# Fitting a nanobody to the helix and strand of HypA

How do you grip a surface that is part oil and part charge? This site on HypA, a hydrogenase maturation factor from Desulfovibrionaceae, puts a helix beside a β-strand and mixes leucines with glutamates. A binder has to cover the greasy parts without stranding polar groups away from water.

The target: MHEMSIAQSLLTLVEQELQQRPGSRCTVIRVAHGTLANLVPEAFELAVEALTIGGPMQGVRLELRLVPLRIKCRSCGHEFEPEQKRLGPPLYPCPQCDEELGHTLVQGKELYLESLEIETD

The starting nanobody: DVQLVESGGGLVHPGGSLRLSCAASGRTSSIKVMGWFRQAPGKDREFVAAINRDDGSTYYADSVQGRFTISRDNDKNSVYLQMNSLKPEDTAVYYCAASSADIISLRPSNYAYWGRGTQVTVSS

A model of the two together, with the target as the first chain:
Amino acid sequence: MHEMSIAQSLLTLVEQELQQRPGSRCTVIRVAHGTLANLVPEAFELAVEALTIGGPMQGVRLELRLVPLRIKCRSCGHEFEPEQKRLGPPLYPCPQCDEELGHTLVQGKELYLESLEIETD
Amino acid sequence: DVQLVESGGGLVHPGGSLRLSCAASGRTSSIKVMGWFRQAPGKDREFVAAINRDDGSTYYADSVQGRFTISRDNDKNSVYLQMNSLKPEDTAVYYCAASSADIISLRPSNYAYWGRGTQVTVSS
């Protein structure tokens, strides 16, 4: 349901673009999403496919780009991409100062339409 | 329909700060994303920052990341842009924009509602 709603919004935006360019079609949609954006990529791809079947955008390519998690150390301000250890609690020791707690999120919750490829004939 | 009114622009020295406000009025219940674009003389309108009103997620252009902060007050149908460490390159007319789509877009053409703009000038 969440992915279907986002897919509907996305395709509405693309349709609005095409109405401004008569005789054009969208061939690629590029969306960037963060690790923490609550988006299941496979479900989102299926939703876009389902909403485009039998319509003017049938066959459009959806390209998803993962935005990696980045955090900023609360003690020294160093920004890094945390490595999740295989075992134990999800601690993110700063590579500069070894602080493990209280870091702030720099990126990883993004969800945005990055670009479109539109062809005119 | 939806009206957007910006405020808070002005003249500031390099390194200074300004806080822009945008208030939405009218049929605001359908608005999902609000954000800011800017246009310097002789240049195209460019994305600055946006926020999803439902979940609070944000996105910033690379040129302002770490210096600007967008925030929301849904009770007042408003968004704010805190601009710190201002540079002469930030000089532009800043426009508030709004969309009913539940996804942030970097494209001006995906925003149905626009304010009239507020001038920000960063100069010594």
């Amino acid at each position: 349901m969440h992915e279907m709603s986002i897919a509907q919004s996305l395709l509405t935006l693309v349709e609005q673009e095409l109405q401004q360019r008569p005789g054009s079609r969208c061939t690629v949609i590029r969306v960037a999403h963060g690790t923490l954006a609550n988006l299941v990529p496979e479900a989102f791809e299926l939703a876009v496919e389902a909403l485009t079947i039998g319509g003017p955008m049938q066959g459009v390519r959806l390209e998803l780009r993962l935005v990696p998690l980045r955090i900023k150390c609360r003690s020294c301000g160093h920004e890094f991409e945390p490595e999740q250890k295989r075992l134990g609690p999800p601690l993110y020791p700063c590579p500069q100062c070894d602080e493990e707690l209280g870091h702030t999120l720099v990126q990883g919750k993004e969800l945005y339409l990055e670009s479109l490829e539109i062809e005119t004939d | 329909d939806v009206q957007l009114v910006e405020s808070g622009g002005g003249l500031v020295h390099p390194g200074g700060s300004l806080r822009l406000s945008c208030a939405a009025s009218g049929r605001t219940s359908s608005i999902k994303v609000m954000g800011w674009f800017r246009q310097a003389p002789g240049k195209d309108r460019e994305f600055v920052a946006a926020i999803n009103r439902d979940d609070g997620s944000t996105y910033y252009a690379d040129s302002v990341q770490g210096r600007f902060t967008i925030s929301r007050d849904n009770d007042k149908n408003s968004v704010y842009l805190q601009m710190n460490s201002l540079k002469p390159e930030d000089t532009a007319v800043y426009y508030c924009a709004a969309s009913s789509a539940d996804i942030i877009s970097l494209r001006p053409s995906n925003y149905a509602y626009w304010g009239r703009g507020t001038q920000v000038t960063v100069s010594s």

Residues are numbered sequentially along each chain, not by an antibody scheme. Every structure and effect here comes from computer prediction, and none is measured. Each design mutates the reference, meaning the best design so far.

## CDR3 along the helix and strand

Do I103Y, S105A and L106F together leave the target bound more firmly? No, far less firmly, the prediction says, and we drop them. In the reference, binder I103 nestles against target L10, L111 and Y112, while binder S105 and L106 touch target L113 and Y112 respectively. The mutant cannot be placed reliably. Crowding by the rings is plausible, but no single mutation can be blamed.

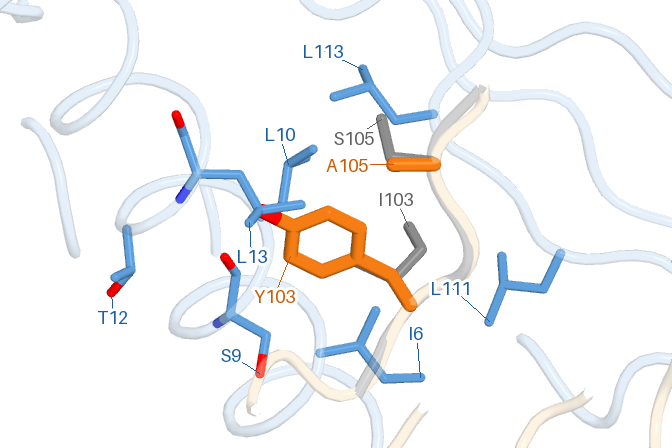
I103Y and S105A, overlaid on the earlier pose near target L10, L111 and L113, with old side chains gray, new ones orange and target residues blue. The close-ups each come from a single predicted structure, whose polar contacts are dashed; only those that persist from model to model count as bonds in the text.

How does S99M alter recognition of the target? Predicted recognition improves, making this the reference. Serine and methionine both only graze target L13, so direct contact explains little, though binder I103 now also reaches target I6.

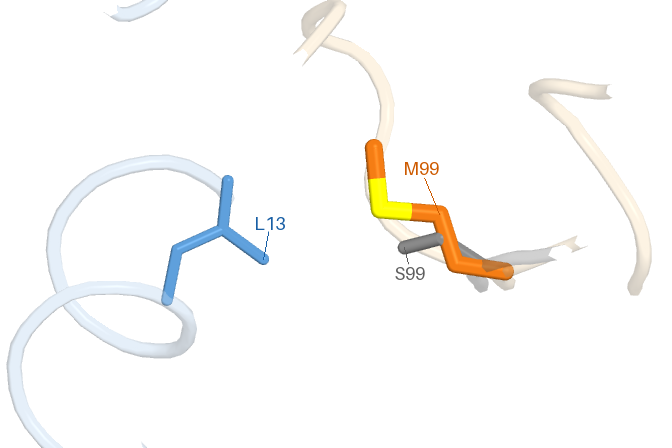
S99M beside target L13.

Would you expect I104F to destabilise the complex? Yes, it likely does, so isoleucine stays. Both residues lean on target Y112 and form backbone hydrogen bonds with target L111 and L113. Phenylalanine even adds packing on L111, so the contacts don't explain the loss. Perhaps β-branched isoleucine better suits a backbone that pairs with a strand.

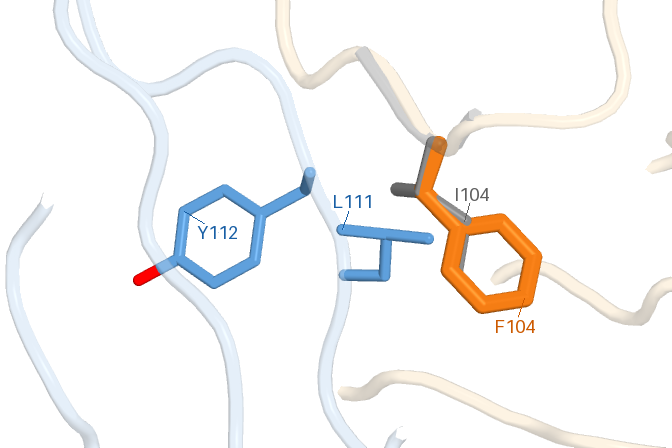
I104F with target L111 and Y112.

Is the target held more firmly with D102N? Yes, the modelled grip is firmer, and the reference takes on N102. The backbone hydrogen bond to target S9 is unchanged. Asparagine has nearly the shape of aspartate, so the gain may come from removing a charge beside the helix.

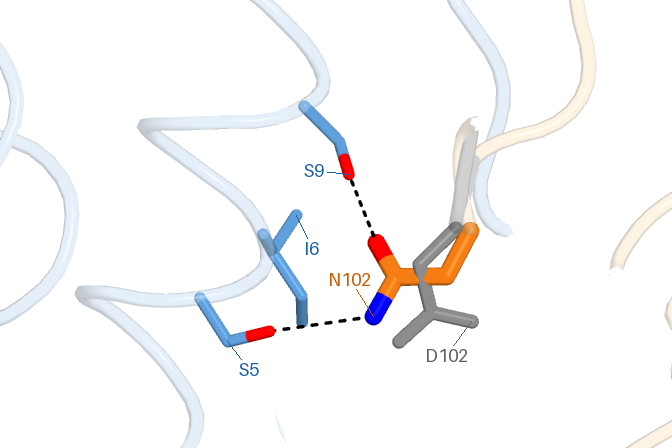
D102N near target S5, I6 and S9.

What does N110Y do to recognition? It worsens in the prediction, so we keep N110. This binder asparagine hydrogen-bonds to target Q16 and the backbone of target L13. Tyrosine trades those bonds for packing on target L13, E17, L113 and L116, and binder I104 loses its bond to target L111. Broader contact seems a poor substitute for well-placed polar bonds.

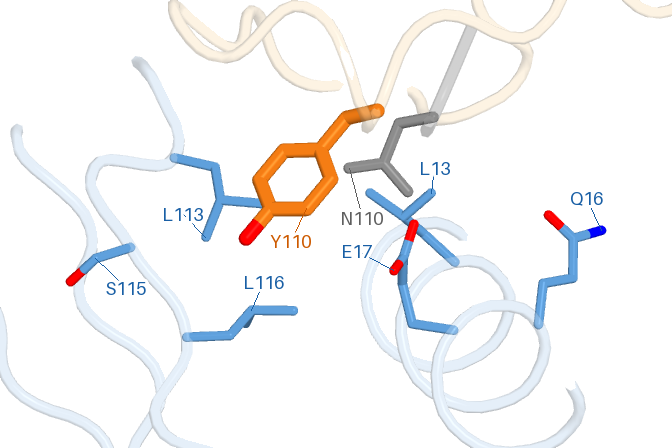
N110Y among target L13, Q16, E17, L113 and L116.

## CDR2 and the centre of the interface

Should S30D, S57T and A101K destabilise the complex? No, it is likely stabilised, and all three join the reference. Binder S57 only brushes target K109, whereas threonine packs against target A37, K109, E110 and L111, and neighbouring binder T58 gains a backbone bond to K109. Binder K101 extends alanine's contact with target L13 to S9 and T12. Position 30 makes no lasting contact either way. This design cannot apportion the credit.

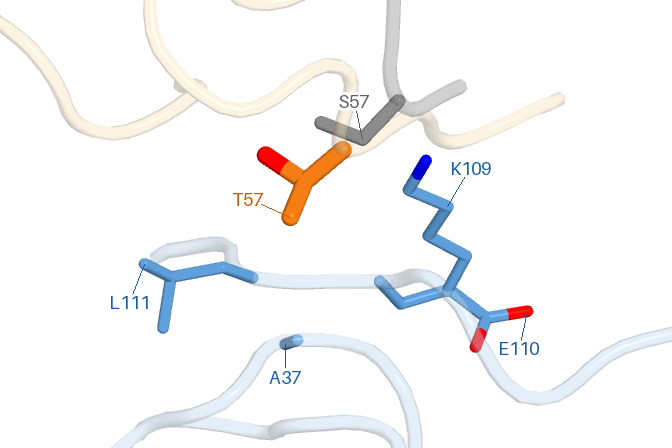
S57T with target A37, K109, E110 and L111.

I'm curious: does I103V tighten the hold? No, predicted binding is far weaker, and I103 stays. Isoleucine reaches target I6, S9, L10, V31, L111 and Y112, bridging helix and strands. Valine keeps only I6 and Y112 from that set, while adding L13. One carbon shorter, it probably underfills this hydrophobic pocket.

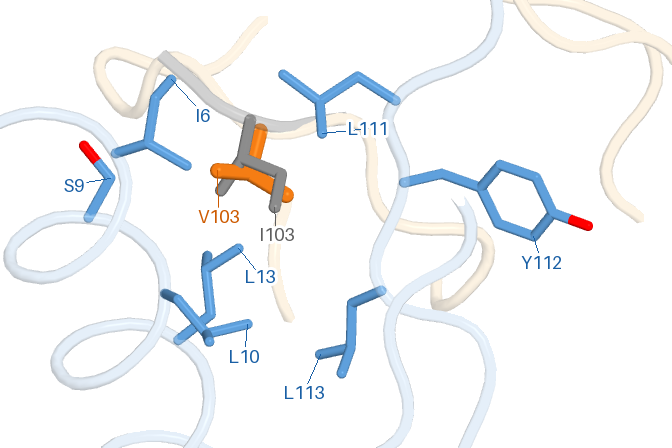
I103V among target I6, L10, L13, L111 and Y112.

How does I104Y change recognition? Computed recognition worsens sharply, so the reference stands. Isoleucine supplies the backbone pairing with target L111 and L113, while the tyrosine design yields no trustworthy pose to inspect. Together with I104F, this suggests that aromatic rings fit poorly here.

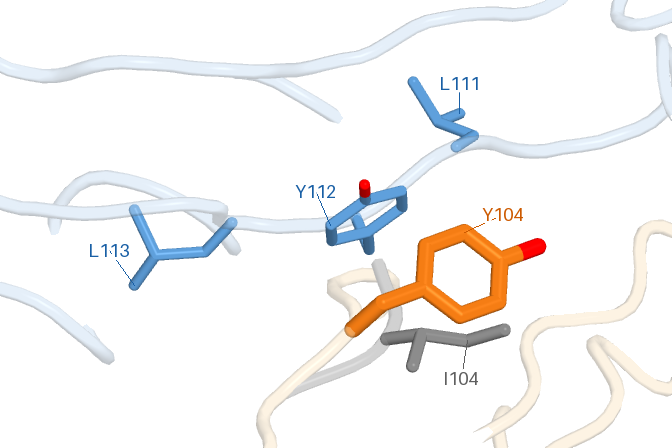
I104Y, overlaid on the earlier pose beside target L111, Y112 and L113.

## Around the rim

Would T58S, Y59H and N102Y destabilise the complex? Yes, likely by a large margin, and none is kept. Binder position 58 retains its backbone bond to target K109, and 59 still touches target Y112. At 102, tyrosine keeps the backbone bond to target S9 but replaces the side-chain hydrogen bonds to target S5 and S9, seen in this reference, with packing. That loss may contribute.

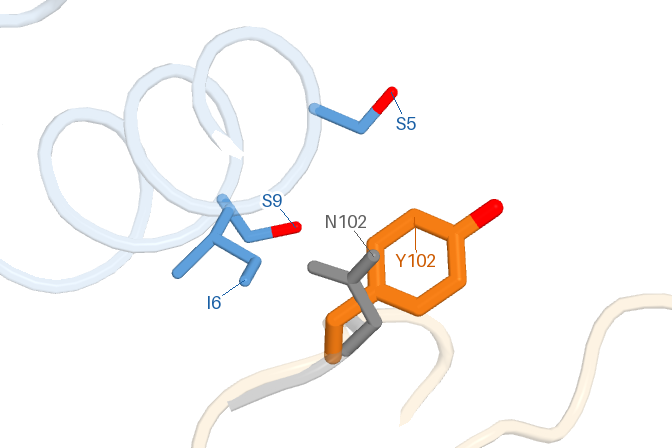
N102Y, from the design with T58S and Y59H, near target S5, I6 and S9.

Do D55P, Y59K and N102Y bind the target more firmly? No, less firmly in the model, so these go too. Binder position 55 stays marginal and K59 still meets target Y112, while Y102 again gives up the side-chain bonds to target S5 and S9. N102Y is a shared suspect, but both designs also change other positions.

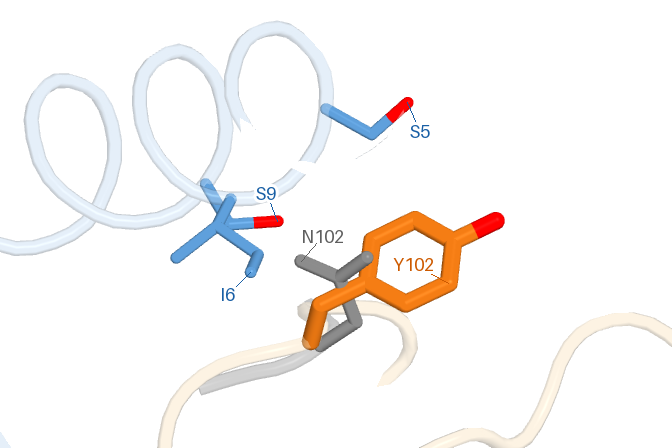
N102Y, from the design with D55P and Y59K, beside target S5, I6 and S9.

How do K32Y, D55N and M99D affect recognition? It is predicted to improve, and this becomes the reference. Binder position 32 has no stable contact before or after, and 55 still only skims target K109 and L111. D99 touches target L13 less than methionine did, while binder I103 picks up that leucine. These small shifts neither explain the gain nor single out a mutation.

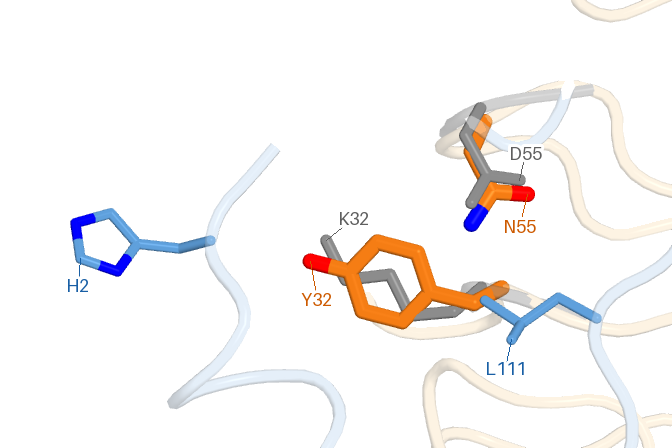
D55N and K32Y, with target H2 and L111.

## Along the target strand

Would you expect T57S to destabilise the complex? Yes, it likely does, so T57 remains. Of threonine's contacts with target A37, K109, E110 and L111, serine keeps only E110. Binder N102 regains bonds to target S5 and S9, apparently without compensating. Threonine's methyl group seems to earn its place.

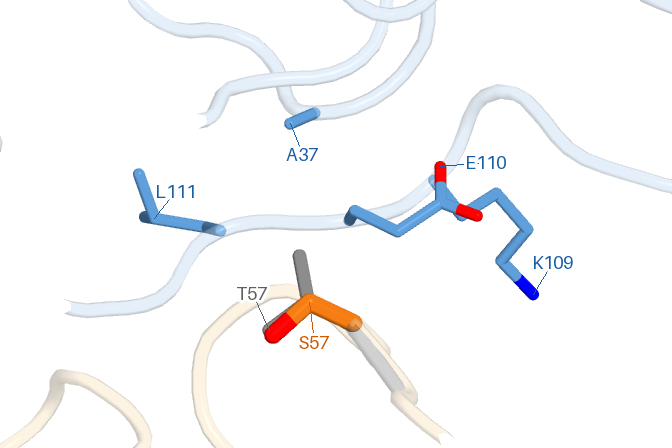
T57S beside target A37, K109, E110 and L111.

Does Y59G leave the target bound more firmly? No, about as firmly by prediction, and the reference is unchanged. Glycine all but loses tyrosine's contact with target Y112, and binder T57 loses target K109 and E110. Binder T58 gains a backbone bond to target L111 as binder I104 loses one. The ring appears dispensable, perhaps because the interface readjusts.

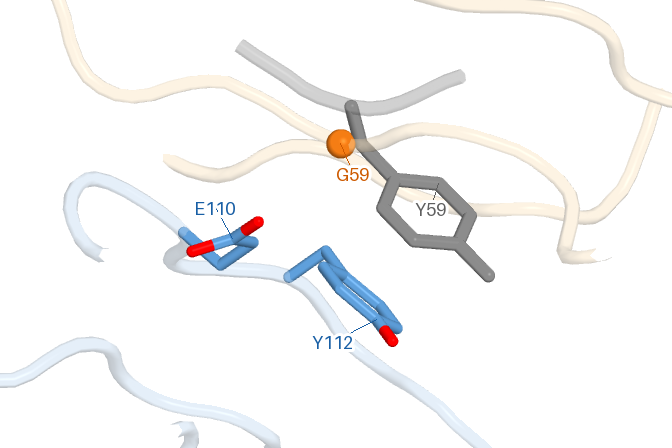
Y59G near target E110 and Y112.

How does T57K alter recognition? Modelled recognition is far worse, so we keep threonine. Lysine touches target A37 and K109 and bonds to the A37 backbone, but leaves target E110 and L111. Binder T58 loses its bond to K109, and binder N110 loses its bonds to target L13 and Q16. A long, charged side chain here may unsettle the whole fit.

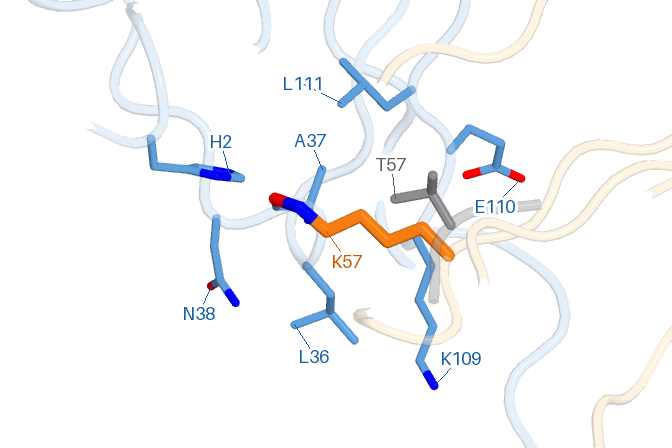
T57K among target A37, N38, K109, E110 and L111.

Should L106D destabilise the complex? No, stability likely stays about the same, and the reference keeps leucine. L106 rests on target Y112, whereas aspartate makes no lasting contact. That patch of packing seems to contribute little.

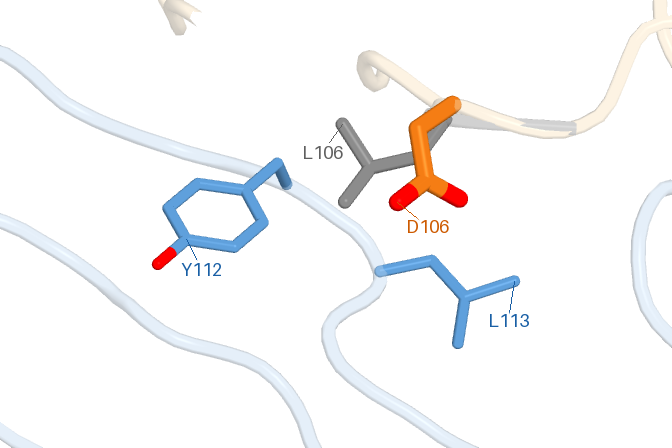
L106D near target Y112 and L113.

## What this surface asks for

The best design carries S30D, K32Y, D55N, S57T, S99D, A101K and D102N. It has a confidently modelled interface and is predicted to bind far better than the starting nanobody.

Its sequence: DVQLVESGGGLVHPGGSLRLSCAASGRTSDIYVMGWFRQAPGKDREFVAAINRDNGTTYYADSVQGRFTISRDNDKNSVYLQMNSLKPEDTAVYYCAADSKNIISLRPSNYAYWGRGTQVTVSS

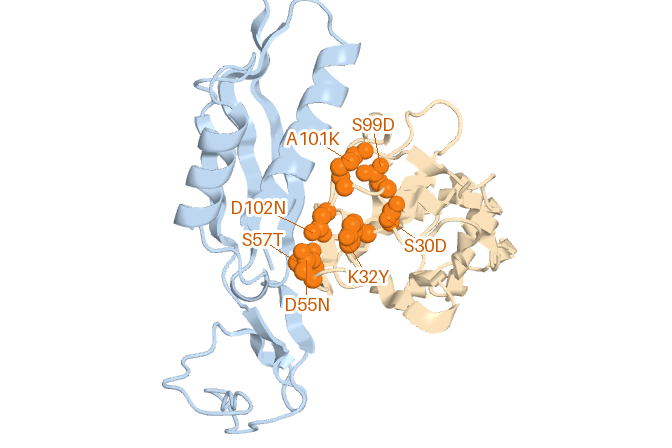
The final complex, with the target pale blue, the binder pale orange and side chains that differ from the start as orange spheres.

The predictions favor a close fit at three binder positions. Isoleucine at 103 fills the pocket around target I6, L10, V31 and L111. Isoleucine at 104 pairs its backbone with target L111 and L113. Threonine at 57 fits against target A37, K109, E110 and L111, next to binder T58's backbone bond.

Along the helix, they favor compact, neutral amides: binder N102 by target S9, and binder N110 by target L13 and Q16. Binder R107 and S109 also engage target E17, though neither is tested by mutation. Binder positions 59 and 106 look tolerant, and the mutations kept at 30, 32, 55 and 101, like D99, are only tested in groups.

The changes to avoid, on these predictions, are shortening 103, putting aromatic rings at 104 or 110, and replacing T57 with serine or lysine. Tyrosine at 102 or 103 also deserves caution, though neither is tried alone.